The site on this thioredoxin domain-containing protein from Bacillaceae posed a problem of mixed chemistry: its hydrophobic side chains lay among acidic and basic ones, so a binder had to cover the former without stranding the charges of the latter. The starting design was a helical minibinder of 88 residues. All structures and binding effects described here were predicted by computation, and none was measured in a laboratory.

Target sequence: MEVADFAYTNQNGEEVSLSDFEGEYWLADMIFTSCPTVCPIMTPNMRELQDMAIAENLDLSFVSFSIDPENDTVEHLKGYTENIGVNDAYWDFLTGYDLEEIQAFALDSFKAPIEKTEDDFLHSTRFFLIDGEGKVVRIYDGLASDLSDIKADIQRTVK

Starting binder sequence: QDEREEMIERFIEELDEILRGLSPEERKEVIEFIEELLKAYLEADDEERRLEVIAESYEVLREAGPPPRVRKAALLAEMLVDMIFPII

Each variant was compared with the parent sequence, the best design up to that point. Substitutions were always made in the binder.

The first variant was R4->M/A55->P/I87->Y. R4 had formed a salt bridge with target D141 and hydrogen-bonded to the backbone of target L143, while A55 had touched target K111 and I87 target R126 and D141. The predicted effect was strongly negative, and no reliable binding arrangement emerged. The lost charge pair or a proline inside helix 3 could have been responsible.

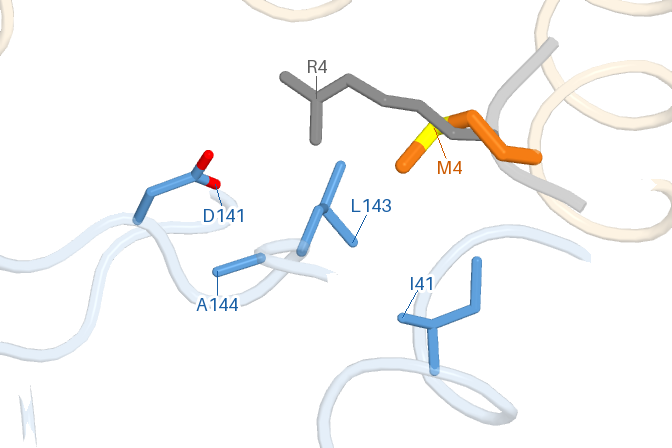
R4->M beside target I41, D141, L143 and A144, with the old side chain gray, the new one orange and target residues blue. In every panel, a dashed line is a polar contact in that particular model; the description keeps to bonds found in a majority of the models.

E59->N replaced a helix 3 glutamate that only grazed target L107. Predicted binding was essentially unchanged. Asparagine made the same marginal contact, suggesting that the charge mattered little.

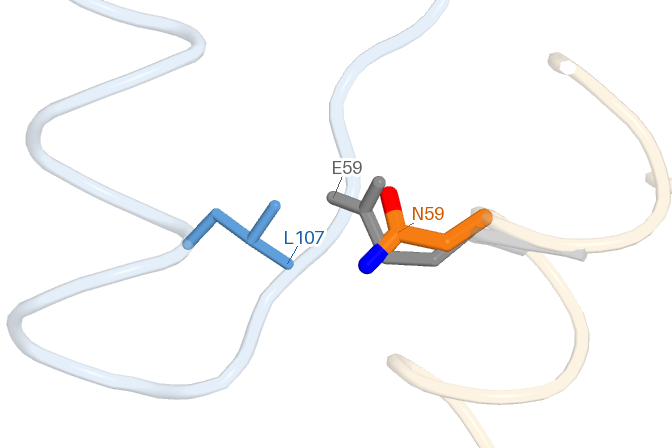
E59->N near target L107.

M79->Q altered a helix 4 methionine that rested against target L122. This substitution was predicted to strengthen binding and was carried forward. Glutamine kept the contact and added a hydrogen bond to the backbone of target H123, probably by bringing an amide within reach of an exposed loop backbone.

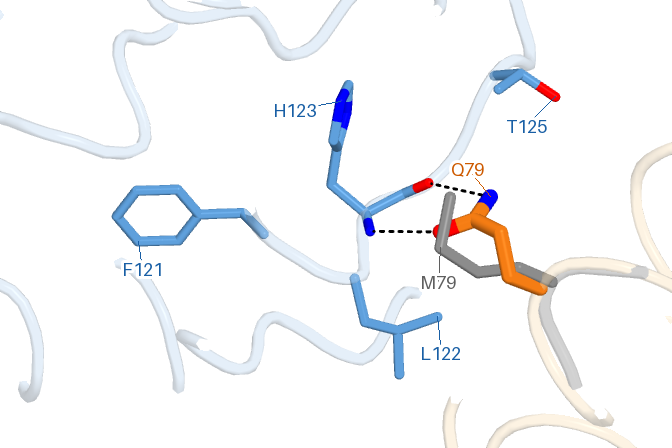
M79->Q with target F121, L122, H123 and T125.

In Q1->H/L51->F/M83->I, the original Q1 had lacked a stable partner, L51 had lain against target F128 and I139, and M83 against target L143. The variant was expected to reduce affinity sharply. F51 exchanged target F128 for M1, K111 and R126, while binder Y41 and E47 lost their bonds to that arginine. The larger ring may have crowded this polar network, although its effect was not isolated.

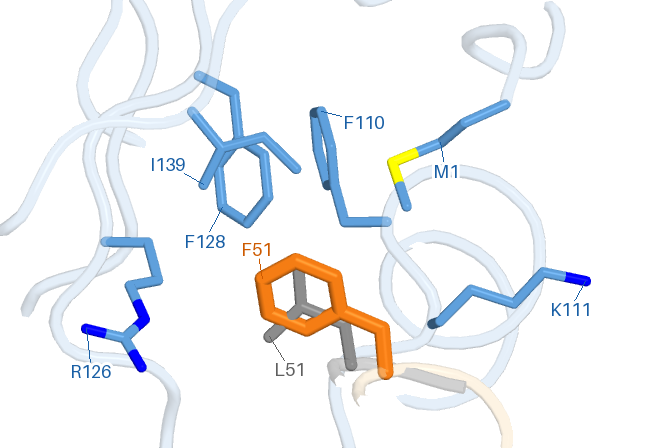
L51->F among target M1, F110, K111, R126, F128 and I139.

R4->Y/A55->P/D82->Y changed the partners of target D141, K111 and R126, respectively; D82 had held that arginine through a salt bridge and a backbone hydrogen bond. By the model, this variant was far less likely to bind, and it had no dependable placement. As in the first variant, removal of R4 coincided with a helix proline, so their effects could not be separated.

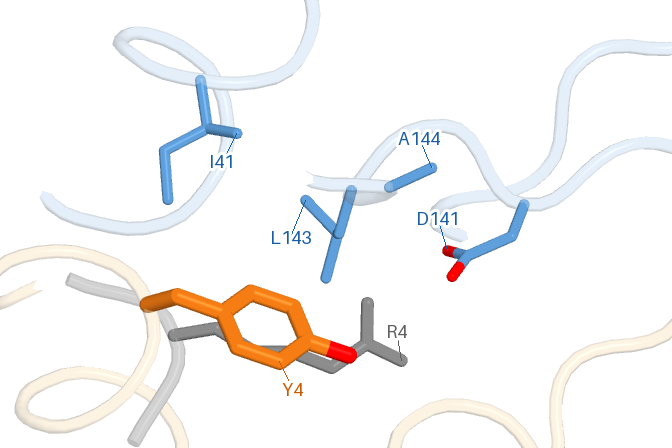
R4->Y beside target I41, D141, L143 and A144.

E52->D shortened a helix 3 acid that lay against target K111. The predicted effect was neutral. Aspartate formed a salt bridge with the lysine, perhaps too exposed to solvent to contribute much.

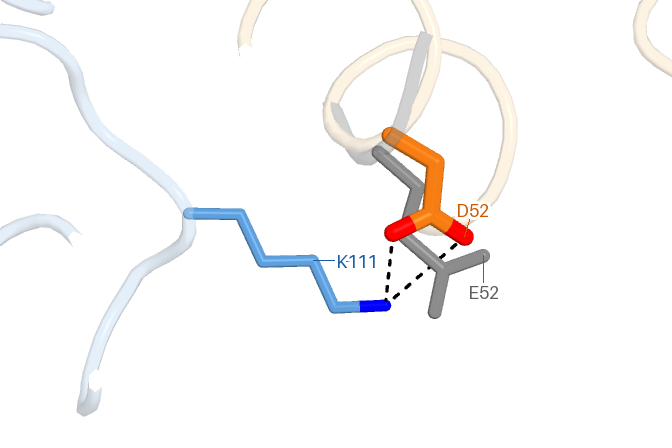
E52->D next to target K111.

I54->V trimmed a side chain touching target P113. Expected affinity stayed about the same. Valine preserved the contact, so the extra carbon appeared dispensable.

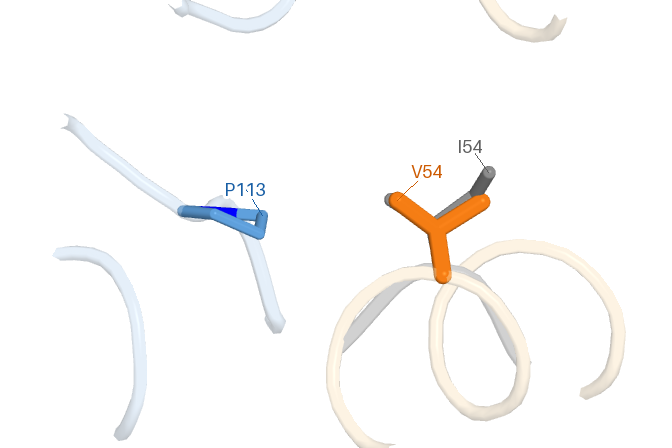
I54->V against target P113.

E14->R reversed the charge of a helix 1 residue that had no persistent contact in the parent sequence but had sat near target D119 in the starting design. The predicted effect was positive, and the substitution was retained. R14 formed a salt bridge with target D119, plausibly turning repulsion from an acidic loop into attraction.

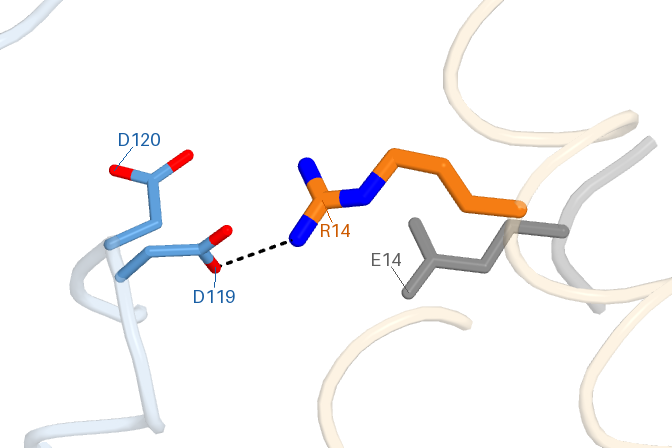
E14->R with target D119 and D120.

E3->P/L61->R changed a glutamate lying on target I41 and a leucine with no regular partner. The pair was expected to enhance affinity, and both entered the parent sequence. P3 still touched target I41, and R61 made a salt bridge with target E115. The new charge pair may have helped, as may proline, which suits the first turn of a helix, but neither was tested alone.

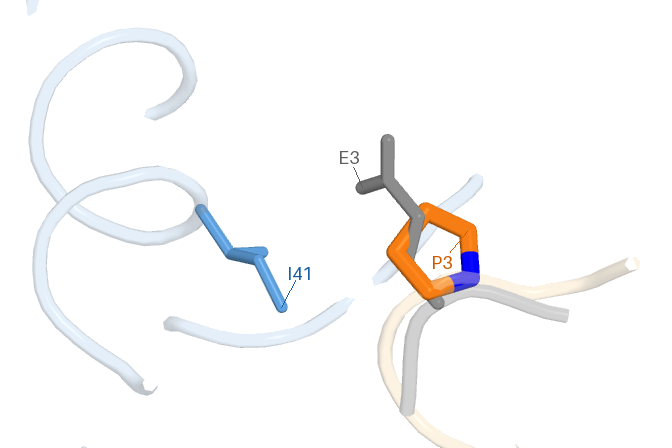
E3->P beside target I41.

R49->Q removed a charge from a helix 3 position without lasting target contact. Predicted binding hardly moved. Glutamine also found no partner, consistent with a position outside the interface.

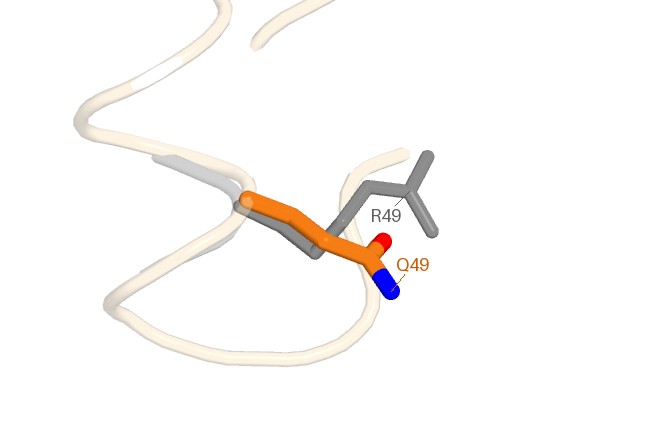
R49->Q, with no target residue close enough to be drawn.

E48->T/R71->N replaced a glutamate touching target M1 and an arginine paired with target E115. This combination was predicted to weaken binding greatly. T48 only brushed target M1 and I139, N71 had no stable contact, and binder R61 also lost its bridge to target E115. Shorter, uncharged side chains probably served these sites poorly, though their shares of the loss were unresolved.

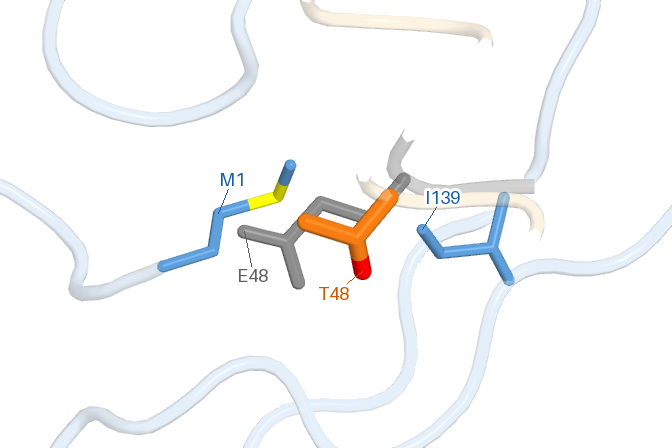
E48->T near target M1 and I139.

A55->V enlarged a helix 3 residue adjoining target K111. The model showed no appreciable change in binding. Valine additionally reached target L107 and P113, but binder L51 left target I139 and binder R71 lost its salt bridge, so gains and losses may have cancelled.

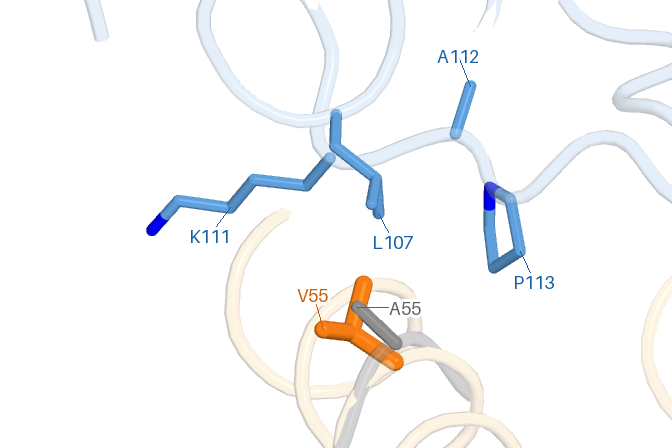
A55->V with target L107, K111, A112 and P113.

E48->Q/E52->D altered the acids touching target M1 and K111, respectively. The predicted effect was markedly negative. Q48 still touched target M1 and D52 bridged to target K111, so the contacts did not explain the loss. Because E52->D had been neutral in an earlier parent sequence, the missing charge at position 48 was the likelier cause.

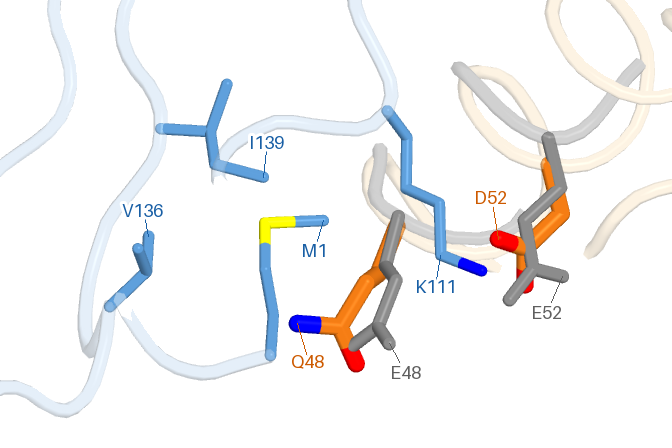
E48->Q/E52->D with target M1, K111, V136 and I139.

F85->Y added a hydroxyl to a ring in the binder's tail that lay against target R126 and D141. Expected affinity remained similar. Tyrosine kept no consistent contact, suggesting that this packing contributed little.

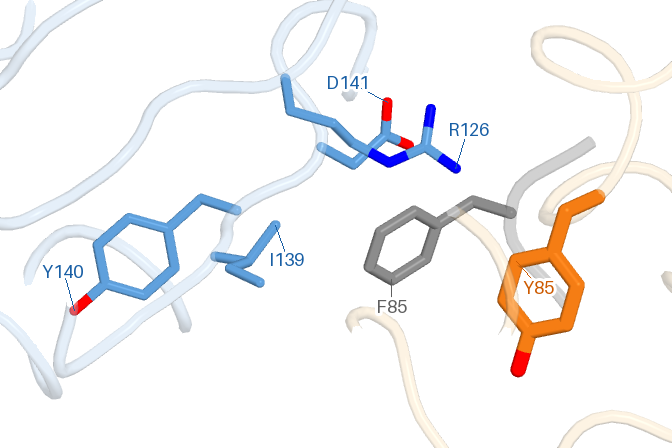
F85->Y near target R126, I139, Y140 and D141.

Q79->F replaced the glutamine that touched target F121 and L122 and hydrogen-bonded to the backbone of target H123. The variant was much less likely to bind, by the model. Phenylalanine contacted target P113, L122 and H123 but could not make that bond, and binder R14 and R61 lost their salt bridges. Together with the methionine result, this suggested that the position needed a polar tip more than hydrophobic bulk.

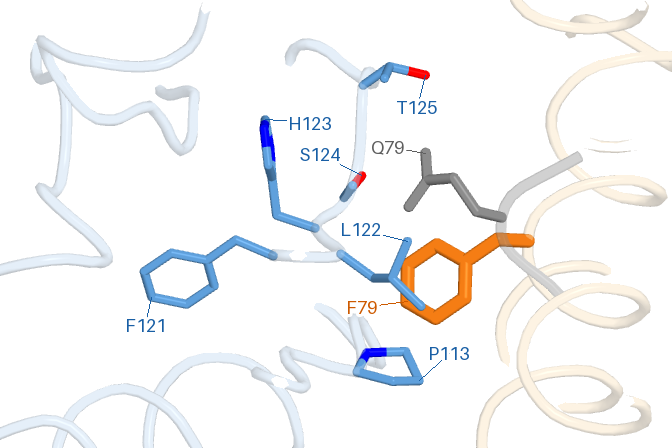
Q79->F among target P113, F121, L122, H123, S124 and T125.

E32->D/L37->F/I87->P involved two helix 2 residues and the terminal isoleucine at position 87, none with a steady partner in the parent sequence. A large reduction in affinity was predicted. P87 touched target D141, while D32 and F37 stayed off the target and binder Y41 lost its hydrogen bond to target R126. The helix 2 substitutions may have disturbed the binder's own packing.

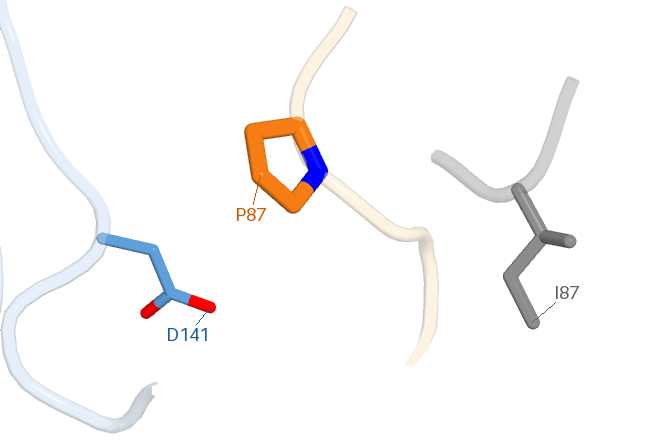
I87->P near target D141, with the old binder superimposed on the new pose.

K28->A/E52->D/I87->P changed the acid adjoining target K111 and two residues without sustained target contact. The combination was predicted to strengthen binding, and all three substitutions were kept. A28 remained off the target, binder D52 and E48 both bridged to target K111, and P87 lay against target R126, I139, Y140 and D141. These gains may have outweighed the lost salt bridge between binder D82 and target R126. However, E52->D and I87->P had each appeared in unfavorable variants, and no single substitution could be credited.

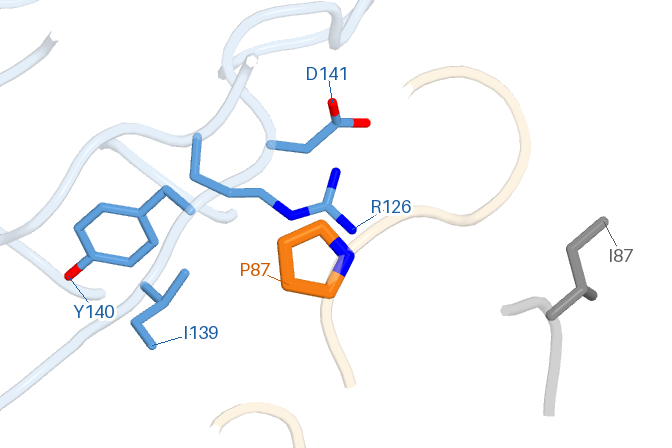
I87->P with target R126, I139, Y140 and D141, the old binder superimposed on the new pose.

The best design overall carried E3->P/E14->R/K28->A/E52->D/L61->R/M79->Q/I87->P. It was predicted to bind far more strongly than the starting design, with a confidently modelled interface.

Final binder sequence: QDPREEMIERFIERLDEILRGLSPEERAEVIEFIEELLKAYLEADDEERRLDVIAESYEVRREAGPPPRVRKAALLAEQLVDMIFPPI

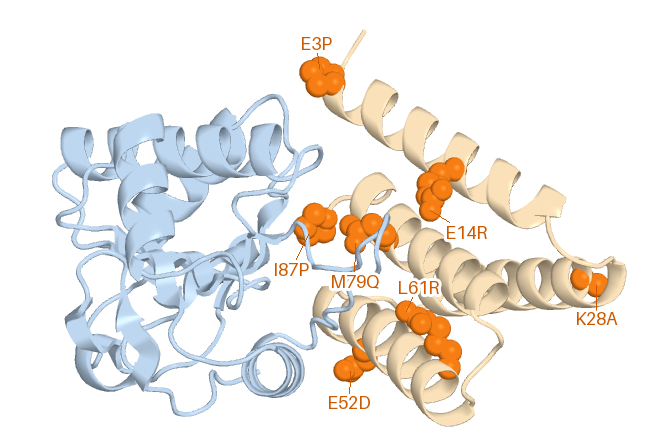
The final complex, with the target pale blue, the binder pale orange and side chains that differ from the start shown as orange spheres.

The predictions favored a binder that matched charges around a closely fitted nonpolar contact surface. The clearest preferences were glutamine at binder position 79, bonding to the backbone of target H123, and arginine at 14, facing target D119 and D120. Combined substitutions gave more tentative support to arginines at 61 and 71 for target E115, arginine at 4 for target D141, and acids at 48 and 52 for target K111. Binder Y41, E47 and D82 supplied polar contacts to target R126.

In the modelled interface, binder M7, F11 and M83 covered the patch formed by target T37, V38, I41, F121 and L143. Binder I54, Y58 and L75 lay over target P113 and L122, and prolines were accommodated at 3 and 87, near the chain ends. Positions 49, 54, 55, 59 and 85 tolerated the modest changes tried. The predictions disfavored phenylalanine at 79 and, with less certainty about the individual cause, an aromatic ring at 51, proline within helix 3, and loss of charge at 4, 48 or 71.